# Side-chain changes in a nanobody against a bacterial transcriptional regulator

The target was a transcriptional regulator from the Rhizobium/Agrobacterium group.

Target sequence: MEADKQTVLLAEDDALVQMTLEEIMGDAGFNFVMVVTGQQAVDALEREPERFCALVTDIRMPGKLTGWDAAHRARELKPSLPVIYMTGDSAQEWRAHGVPDSVLLQKPFVPAQLVTALATLLNEAQTHMIHDPT

Starting nanobody, numbered sequentially along the chain: QVQLQESGGGLVQAGGSLRLSCKASGILSDRMIVTWYRQAPGKERELVALIINERYIDTVDSVKGRFTISRDNVQNTVYLEMNNLKPEDTAVYYCNAFDIGSFRSYWGQGTQVTVSS

Folding the sequences together gives this model.
Amino acid sequence: MEADKQTVLLAEDDALVQMTLEEIMGDAGFNFVMVVTGQQAVDALEREPERFCALVTDIRMPGKLTGWDAAHRARELKPSLPVIYMTGDSAQEWRAHGVPDSVLLQKPFVPAQLVTALATLLNEAQTHMIHDPT
Amino acid sequence: QVQLQESGGGLVQAGGSLRLSCKASGILSDRMIVTWYRQAPGKERELVALIINERYIDTVDSVKGRFTISRDNVQNTVYLEMNNLKPEDTAVYYCNAFDIGSFRSYWGQGTQVTVSS
């Protein structure tokens, strides 16, 4: 029951990257849902906004919606949701379009980098308001 | 429920070594991400090293080759072995255990490491 609320939403259209992501999630002990388009990511977020503890998304996927769009919608639904972007390009677009307090992983990435980013963001979500009172 | 206690901090000269311990009062499950963080005066807390089960170990570039994280499941203890210490390693070191299944985070109180030049 609580395990369903600890699910990572993974948005990636490349089958090899999907297999890598699924292996990382399984080995690290995360539950996950894999989608292959930005629209599928948005649909999953809208249908079950409390289900996901994080979004890990490729920036460019088939269809009209990008990872930028999915992350923006995710933050509209859950403003503090951890977001990790995956890219094969430079970090410049991420600095311009990434949602606040997100992380960028450059492909190809070492598996531990994804796990470290998730751990860091999830722990920051638990402790952030203690260190940043407003 | 897990309670964590760090030990092994102290004052050491540059080039020296320390071994930090993070002892858990309960069992550290394979689903727990155990992480060492540090926070220097006037700086944000930063991740230093993490370990999940036997497969995933990571250390940040600034300490790679000098710091080693390890886990003893019999003693429910995670270690941070710090070698070739530098003054910039001076910080309060915190142990964290994050339970992926329950999404609960457990923190120790921290241990001071001071590296003199």

All structures and outcomes described here were computed rather than measured, so every statement about binding is a prediction.

## Round 1: S105R

The change S105R, in the nanobody's CDR3, ranked worse than the starting design. Ser105 had formed a hydrogen bond with target Asn123, whereas the arginine variant could not be placed reliably on the target. The long, charged side chain may have been hard to accommodate there, and serine was retained.

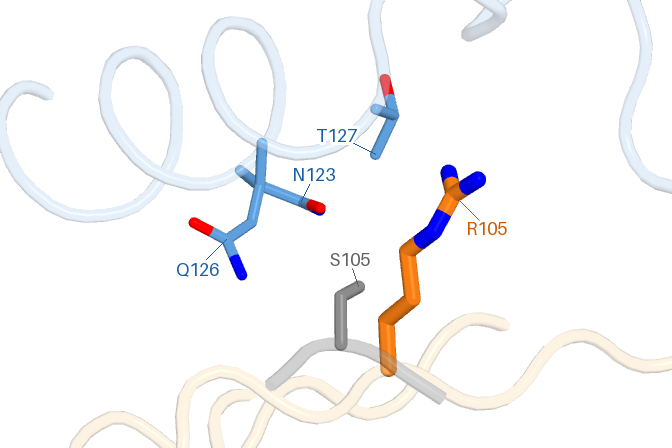
S105R near target Asn123, Gln126 and Thr127, with the old side chain in gray, the new one in orange and target residues in blue. Each close-up shows one of several predicted models, with close polar atoms joined by dashes; a bond that most other predictions lack is treated as absent in the text.

## Round 2: F103T

F103T, also in CDR3, left the ranking essentially unchanged. Phe103 had rested against target Gln6, Cys53 and Leu122, with a backbone hydrogen bond to Gln126. The smaller threonine kept only the Gln6 contact, while binder Tyr56 gained one with target Ala28, perhaps offsetting the loss. The starting design remained the current lead.

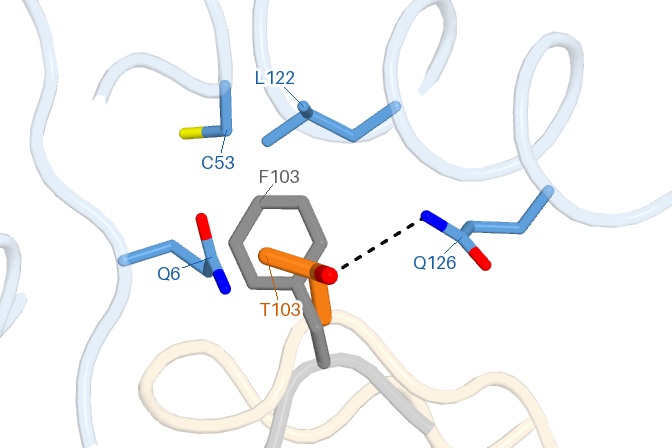
F103T beside target Gln6, Cys53, Leu122 and Gln126.

## Round 3: I33N+D58P

The pair I33N+D58P ranked worse and was dropped. In CDR1, Ile33 had touched target Phe30 and Ala119; in CDR2, Asp58 had met target Ala112 and hydrogen-bonded to Thr116. The variant yielded no dependable binding arrangement. Either a polar amide on a nonpolar patch or proline's backbone constraint could have been responsible.

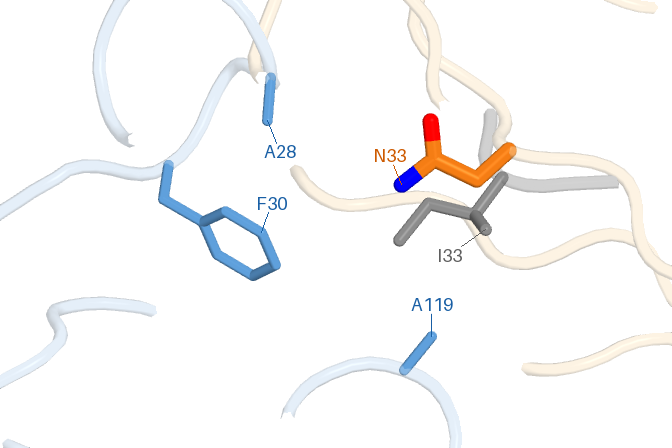
I33N, laid onto the earlier design's pose, with target Ala28, Phe30 and Ala119.

## Round 4: F103L

With F103L the design ranked better and became the current lead. Leucine packed against target Gln6 and Gln126, giving up the phenylalanine's contacts with Cys53 and Leu122 and its backbone hydrogen bond. A smaller hydrophobic side chain may have fitted more easily, although the contacts alone did not explain the gain.

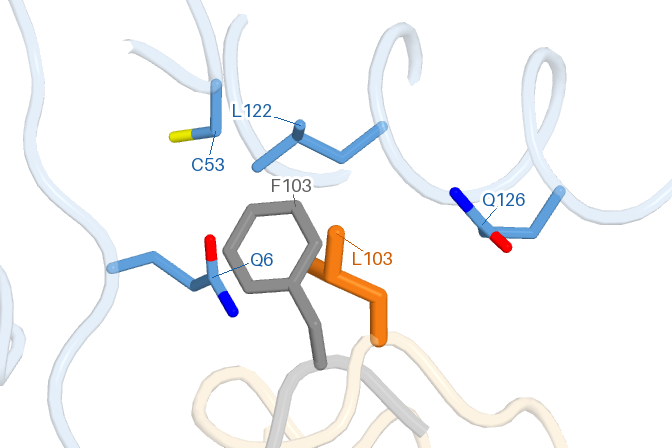
F103L among target Gln6, Cys53, Leu122 and Gln126.

## Round 5: Y56K+I100L

Y56K+I100L ranked far worse than the current lead. Tyr56 in CDR2 had hydrogen-bonded to target Asp27 and lain against Asp27, Pro111 and Val115, while Ile100 in CDR3 had contacted target Gln6 and Phe30. The variant's placement was uncertain. Loss of the aromatic ring was a plausible cause, but its effect could not be separated from that of I100L.

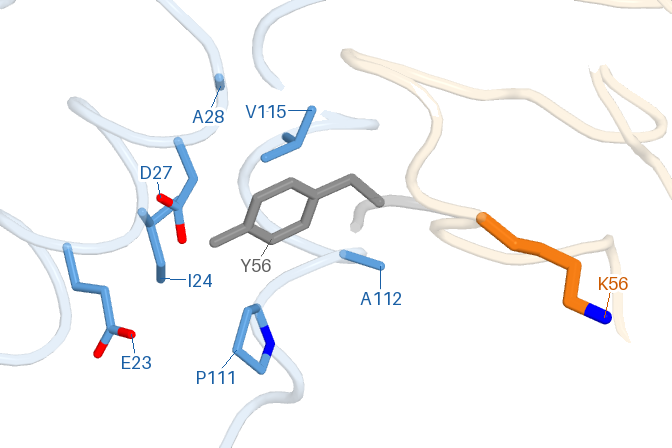
Y56K, superimposed on the earlier design's pose, with target residues including Asp27, Pro111 and Val115.

## Round 6: I57V+D58G

The adjacent CDR2 changes I57V+D58G ranked worse and were not kept. Binder residue 57 only grazed target Ala112 in either form, while glycine lost Asp58's hydrogen bond to target Thr116 and most of its contact with Ala112. Binder Leu47 gained packing against target Thr116, but binder Tyr56 and Phe98 lost theirs against target Val115 and Gln126, respectively. These differences suggested a cost from D58G without isolating it.

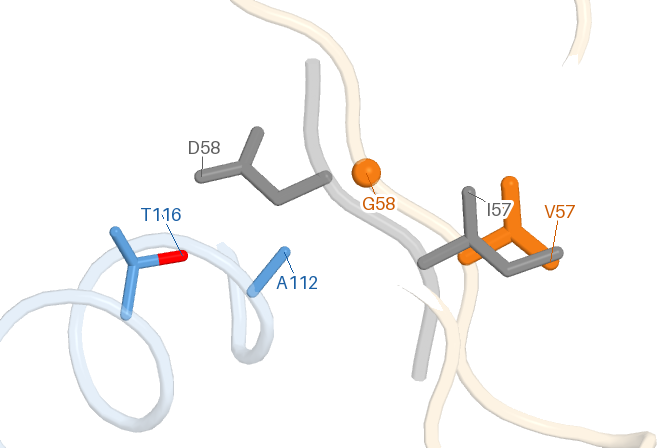
I57V+D58G opposite target Ala112 and Thr116.

## Round 7: L103S

L103S ranked worse, so leucine stayed. Serine replaced the packing against target Gln6 and Gln126 with a hydrogen bond to Gln6. Elsewhere, binder Arg55 lost its salt bridge to target Glu23, and binder Tyr56 and Gly101 lost hydrogen bonds to target Asp27 and Gln6, although Tyr56 reached target Ala28. The new polar bond apparently could not make up for these losses.

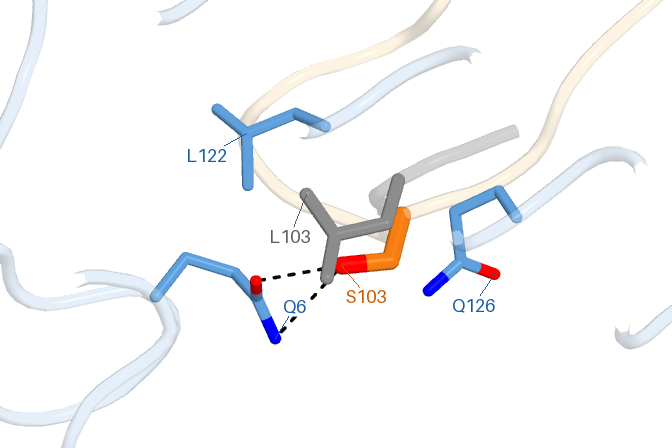
L103S with target Gln6, Leu122 and Gln126.

## Round 8: L50R+I100L

Combining L50R+I100L gave a design that ranked worse than the current lead. Leu50 in CDR2 had sat against target Thr116, and binder Ile100 against target Gln6 and Phe30; no trustworthy pose emerged for their replacements. Burying arginine against the helix may have been costly. However, I100L was again present in a poorer design and could also have contributed.

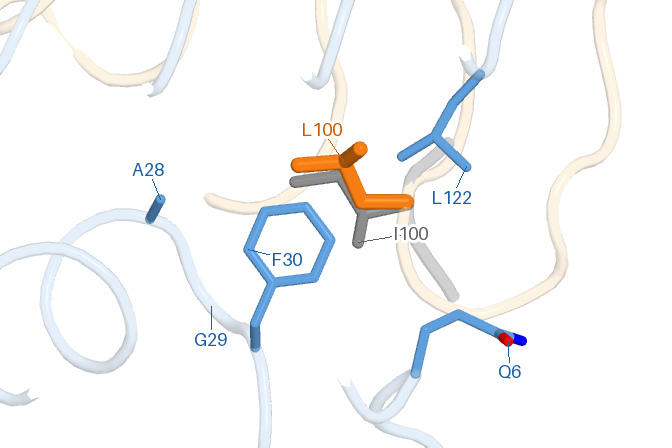
I100L near target Gln6, Ala28, Gly29, Phe30 and Leu122.

## Round 9: L103E

The L103E variant ranked far worse and was discarded. Where leucine had packed against target Gln6 and Gln126, glutamate left the complex too uncertain for contacts to be assigned. Because neutral serine and threonine had been less damaging, the charge was a likely problem, as a carboxylate is costly to remove from water.

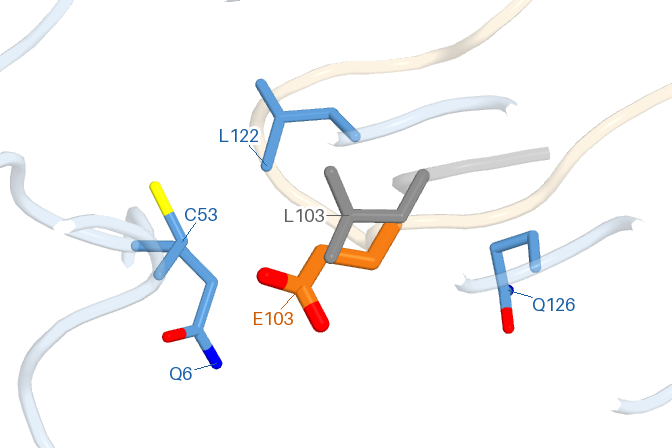
L103E alongside target Gln6, Cys53, Leu122 and Gln126.

## Round 10: I33M

I33M ranked far better and joined F103L in the current lead. Methionine contacted target Ala119, as isoleucine had, but the nanobody shifted. Binder Tyr56, Ile100 and Leu103 gained packing against target Ala112, Ala119 and Cys53, respectively. Meanwhile, binder Asn53 lost its hydrogen bond to the backbone of target Asp27, and binder Arg55 lost its interactions with target Glu23 and Asp27. The flexible, unbranched side chain may have allowed a seating in which nonpolar packing outweighed those polar links.

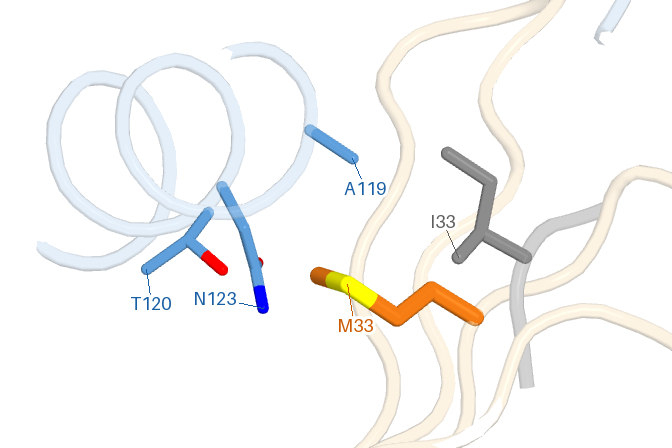
I33M facing target Ala119, Thr120 and Asn123.

## Round 11: Y56L

On its own, Y56L ranked far worse than the new current lead. Tyrosine had hydrogen-bonded to target Asp27 and covered Pro111, Ala112 and Val115; leucine met Asp27, Ala28 and Val115 in a shifted pose. CDR3 regained contacts with target Gln6 and Gln126 but lost its recent packing against Ala119 and Cys53. Hydrophobicity alone seemed insufficient here, and a need for tyrosine's ring or hydroxyl would also fit the lysine result.

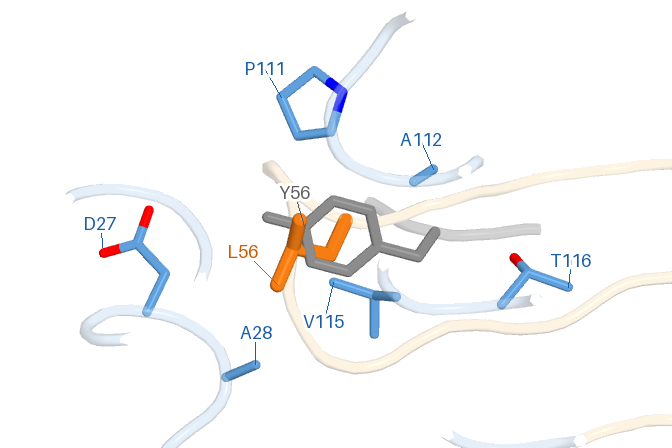
Y56L with target residues including Asp27, Ala28, Pro111, Ala112 and Val115.

## Round 12: M33Q

M33Q ranked worse, and methionine was retained. Glutamine kept the contact with target Ala119, added Thr116 and hydrogen-bonded to Thr120, while the pose moved and binder Leu103 left target Cys53. The richer local contacts did not account for the decline. A penalty for burying a polar amide would fit both this result and the earlier asparagine variant.

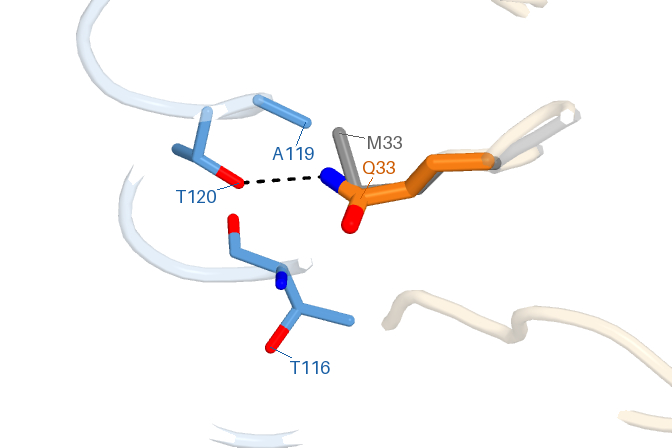
M33Q, with the old binder laid onto the new pose, beside target Thr116, Ala119 and Thr120.

## Round 13: I52Y+G101P

Together, I52Y+G101P ranked far better, and both changes entered the current lead. In CDR2, Ile52 had only skimmed target Val115, Thr116 and Ala119, whereas tyrosine packed against Val115 and Thr116. In CDR3, Pro101 brushed target Ala28 and Gly29, much as glycine had brushed Gly29.

The pose shifted, bringing binder Met33 onto target Thr116 and Thr120 and framework Tyr37 onto target Glu124, while binder Leu103 lost target Cys53. Tyrosine may have filled a gap and proline may have stiffened the loop, but neither could be credited alone.

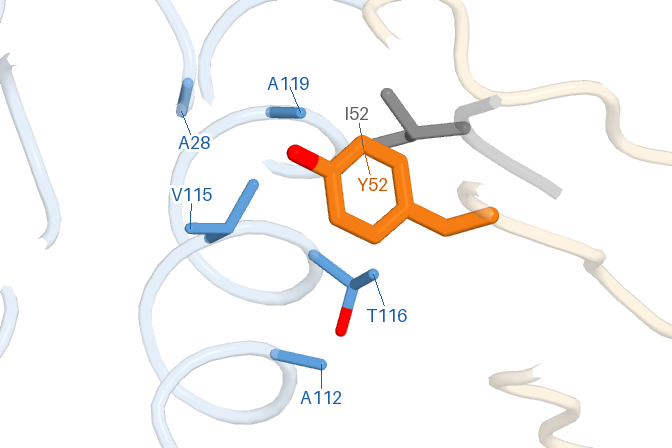
I52Y near target Ala28, Ala112, Val115, Thr116 and Ala119.

## Round 14: P101Q

After P101Q the design ranked far worse, so proline stayed. Gln101 made a backbone hydrogen bond to target Gln6 in place of proline's faint contacts with Ala28 and Gly29. However, binder Arg31 lost its links to target Gly26 and Ala28, and binder Tyr37 its packing against target Glu124. Proline therefore seemed to act through loop shape more than direct contact.

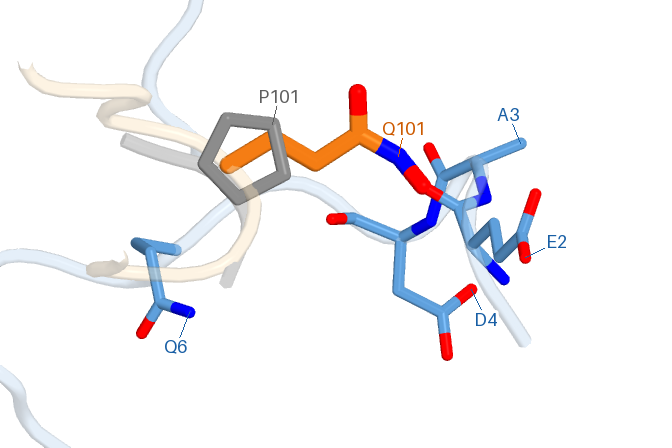
P101Q, with the old binder superimposed on the new pose, near target Glu2, Ala3, Asp4 and Gln6.

## Round 15: R31T

R31T, in CDR1, ranked about level with the current lead and was not adopted. Arg31 had hydrogen-bonded to the backbone of target Gly26 and Asp27 and leaned on Ala28, whereas threonine scarcely reached Ala28. Those bonds apparently added little, perhaps because water could replace them.

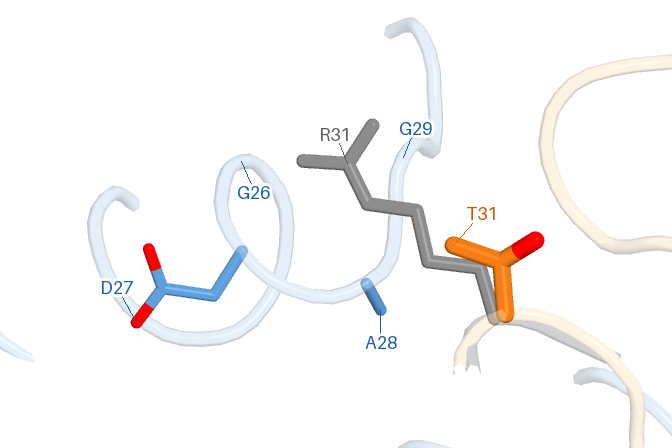
R31T beside target Gly26, Asp27, Ala28 and Gly29.

## Round 16: R31Q

R31Q likewise made no clear difference to the ranking. Glutamine preserved the hydrogen bond to the backbone of target Asp27 and the contact with Ala28, but not the bond to Gly26. Arginine was kept, although its positive charge appeared dispensable.

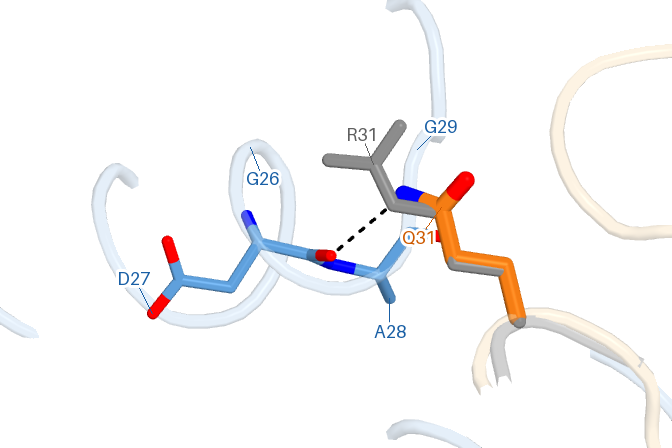
R31Q next to target Gly26, Asp27, Ala28 and Gly29.

## Round 17: S105P

S105P ranked on a par with the current lead, which stood unchanged. Proline exchanged serine's hydrogen bond to target Asn123 for packing against Gln126, and binder Arg31 gained contact with target Gly29. Taken with the earlier S105R result, this suggested that compactness mattered more here than the hydrogen bond.

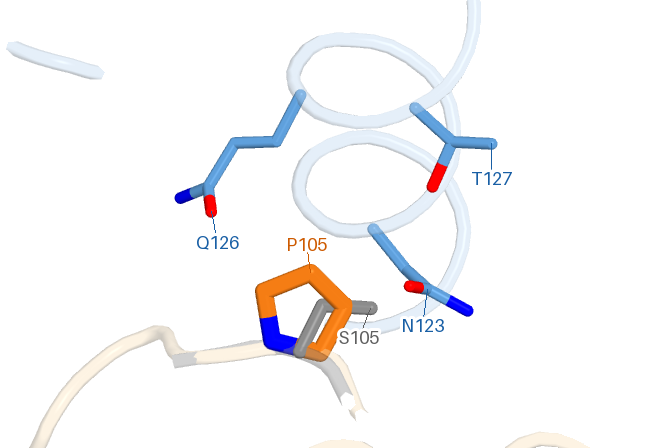
S105P with target Asn123, Gln126 and Thr127.

## The resulting design: I33M+I52Y+G101P+F103L

The best design overall came from round 13 and carried I33M+I52Y+G101P+F103L. It ranked far better than the starting nanobody, and its interface was predicted with confidence.

Final sequence: QVQLQESGGGLVQAGGSLRLSCKASGILSDRMMVTWYRQAPGKERELVALIYNERYIDTVDSVKGRFTISRDNVQNTVYLEMNNLKPEDTAVYYCNAFDIPSLRSYWGQGTQVTVSS

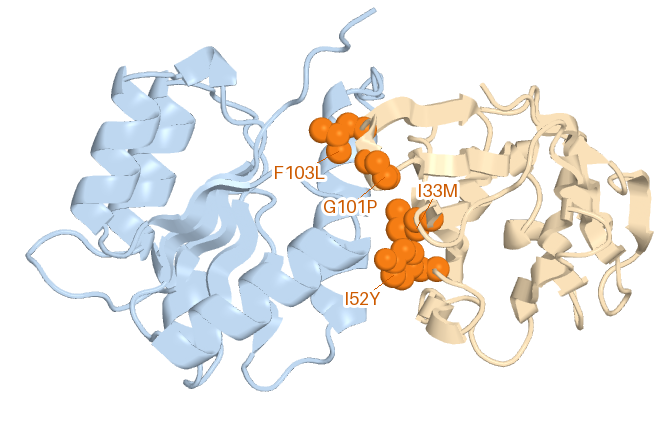
The whole final complex, with the target in pale blue, the binder in pale orange and the side chains that differ from the start as orange spheres.

Against this target, the predictions favored nonpolar and aromatic packing along the helical face from Ala112 to Gln126. On the binder, that meant flexible methionine at 33 over target Thr116, Ala119 and Thr120, tyrosine at 56 over Ala112, Gln113 and Thr116, and tyrosine at 52 over Val115 and Thr116, the last in combination with proline at binder position 101. Leucine was the preferred residue tried at binder position 103, where it finally lay against target loop residues Gln6 and Phe30.

Binder Leu50, Phe98 and Ile100 supplied further packing, and binder Tyr37 and Asn96 hydrogen-bonded to target Glu124 and Asn123, although none of these was changed in isolation. Binder position 31 tolerated neutral polar side chains, and 105 accepted compact serine or proline.

The predictions disfavored glutamine at binder positions 33 and 101, leucine at 56, arginine at 105, and serine or especially glutamate at 103. Evidence against replacing binder Leu50, Asp58 or Ile100 came only from paired changes. In general, they favored well-fitted packing and, by inference, a constrained CDR3 loop over trading either for a new hydrogen bond.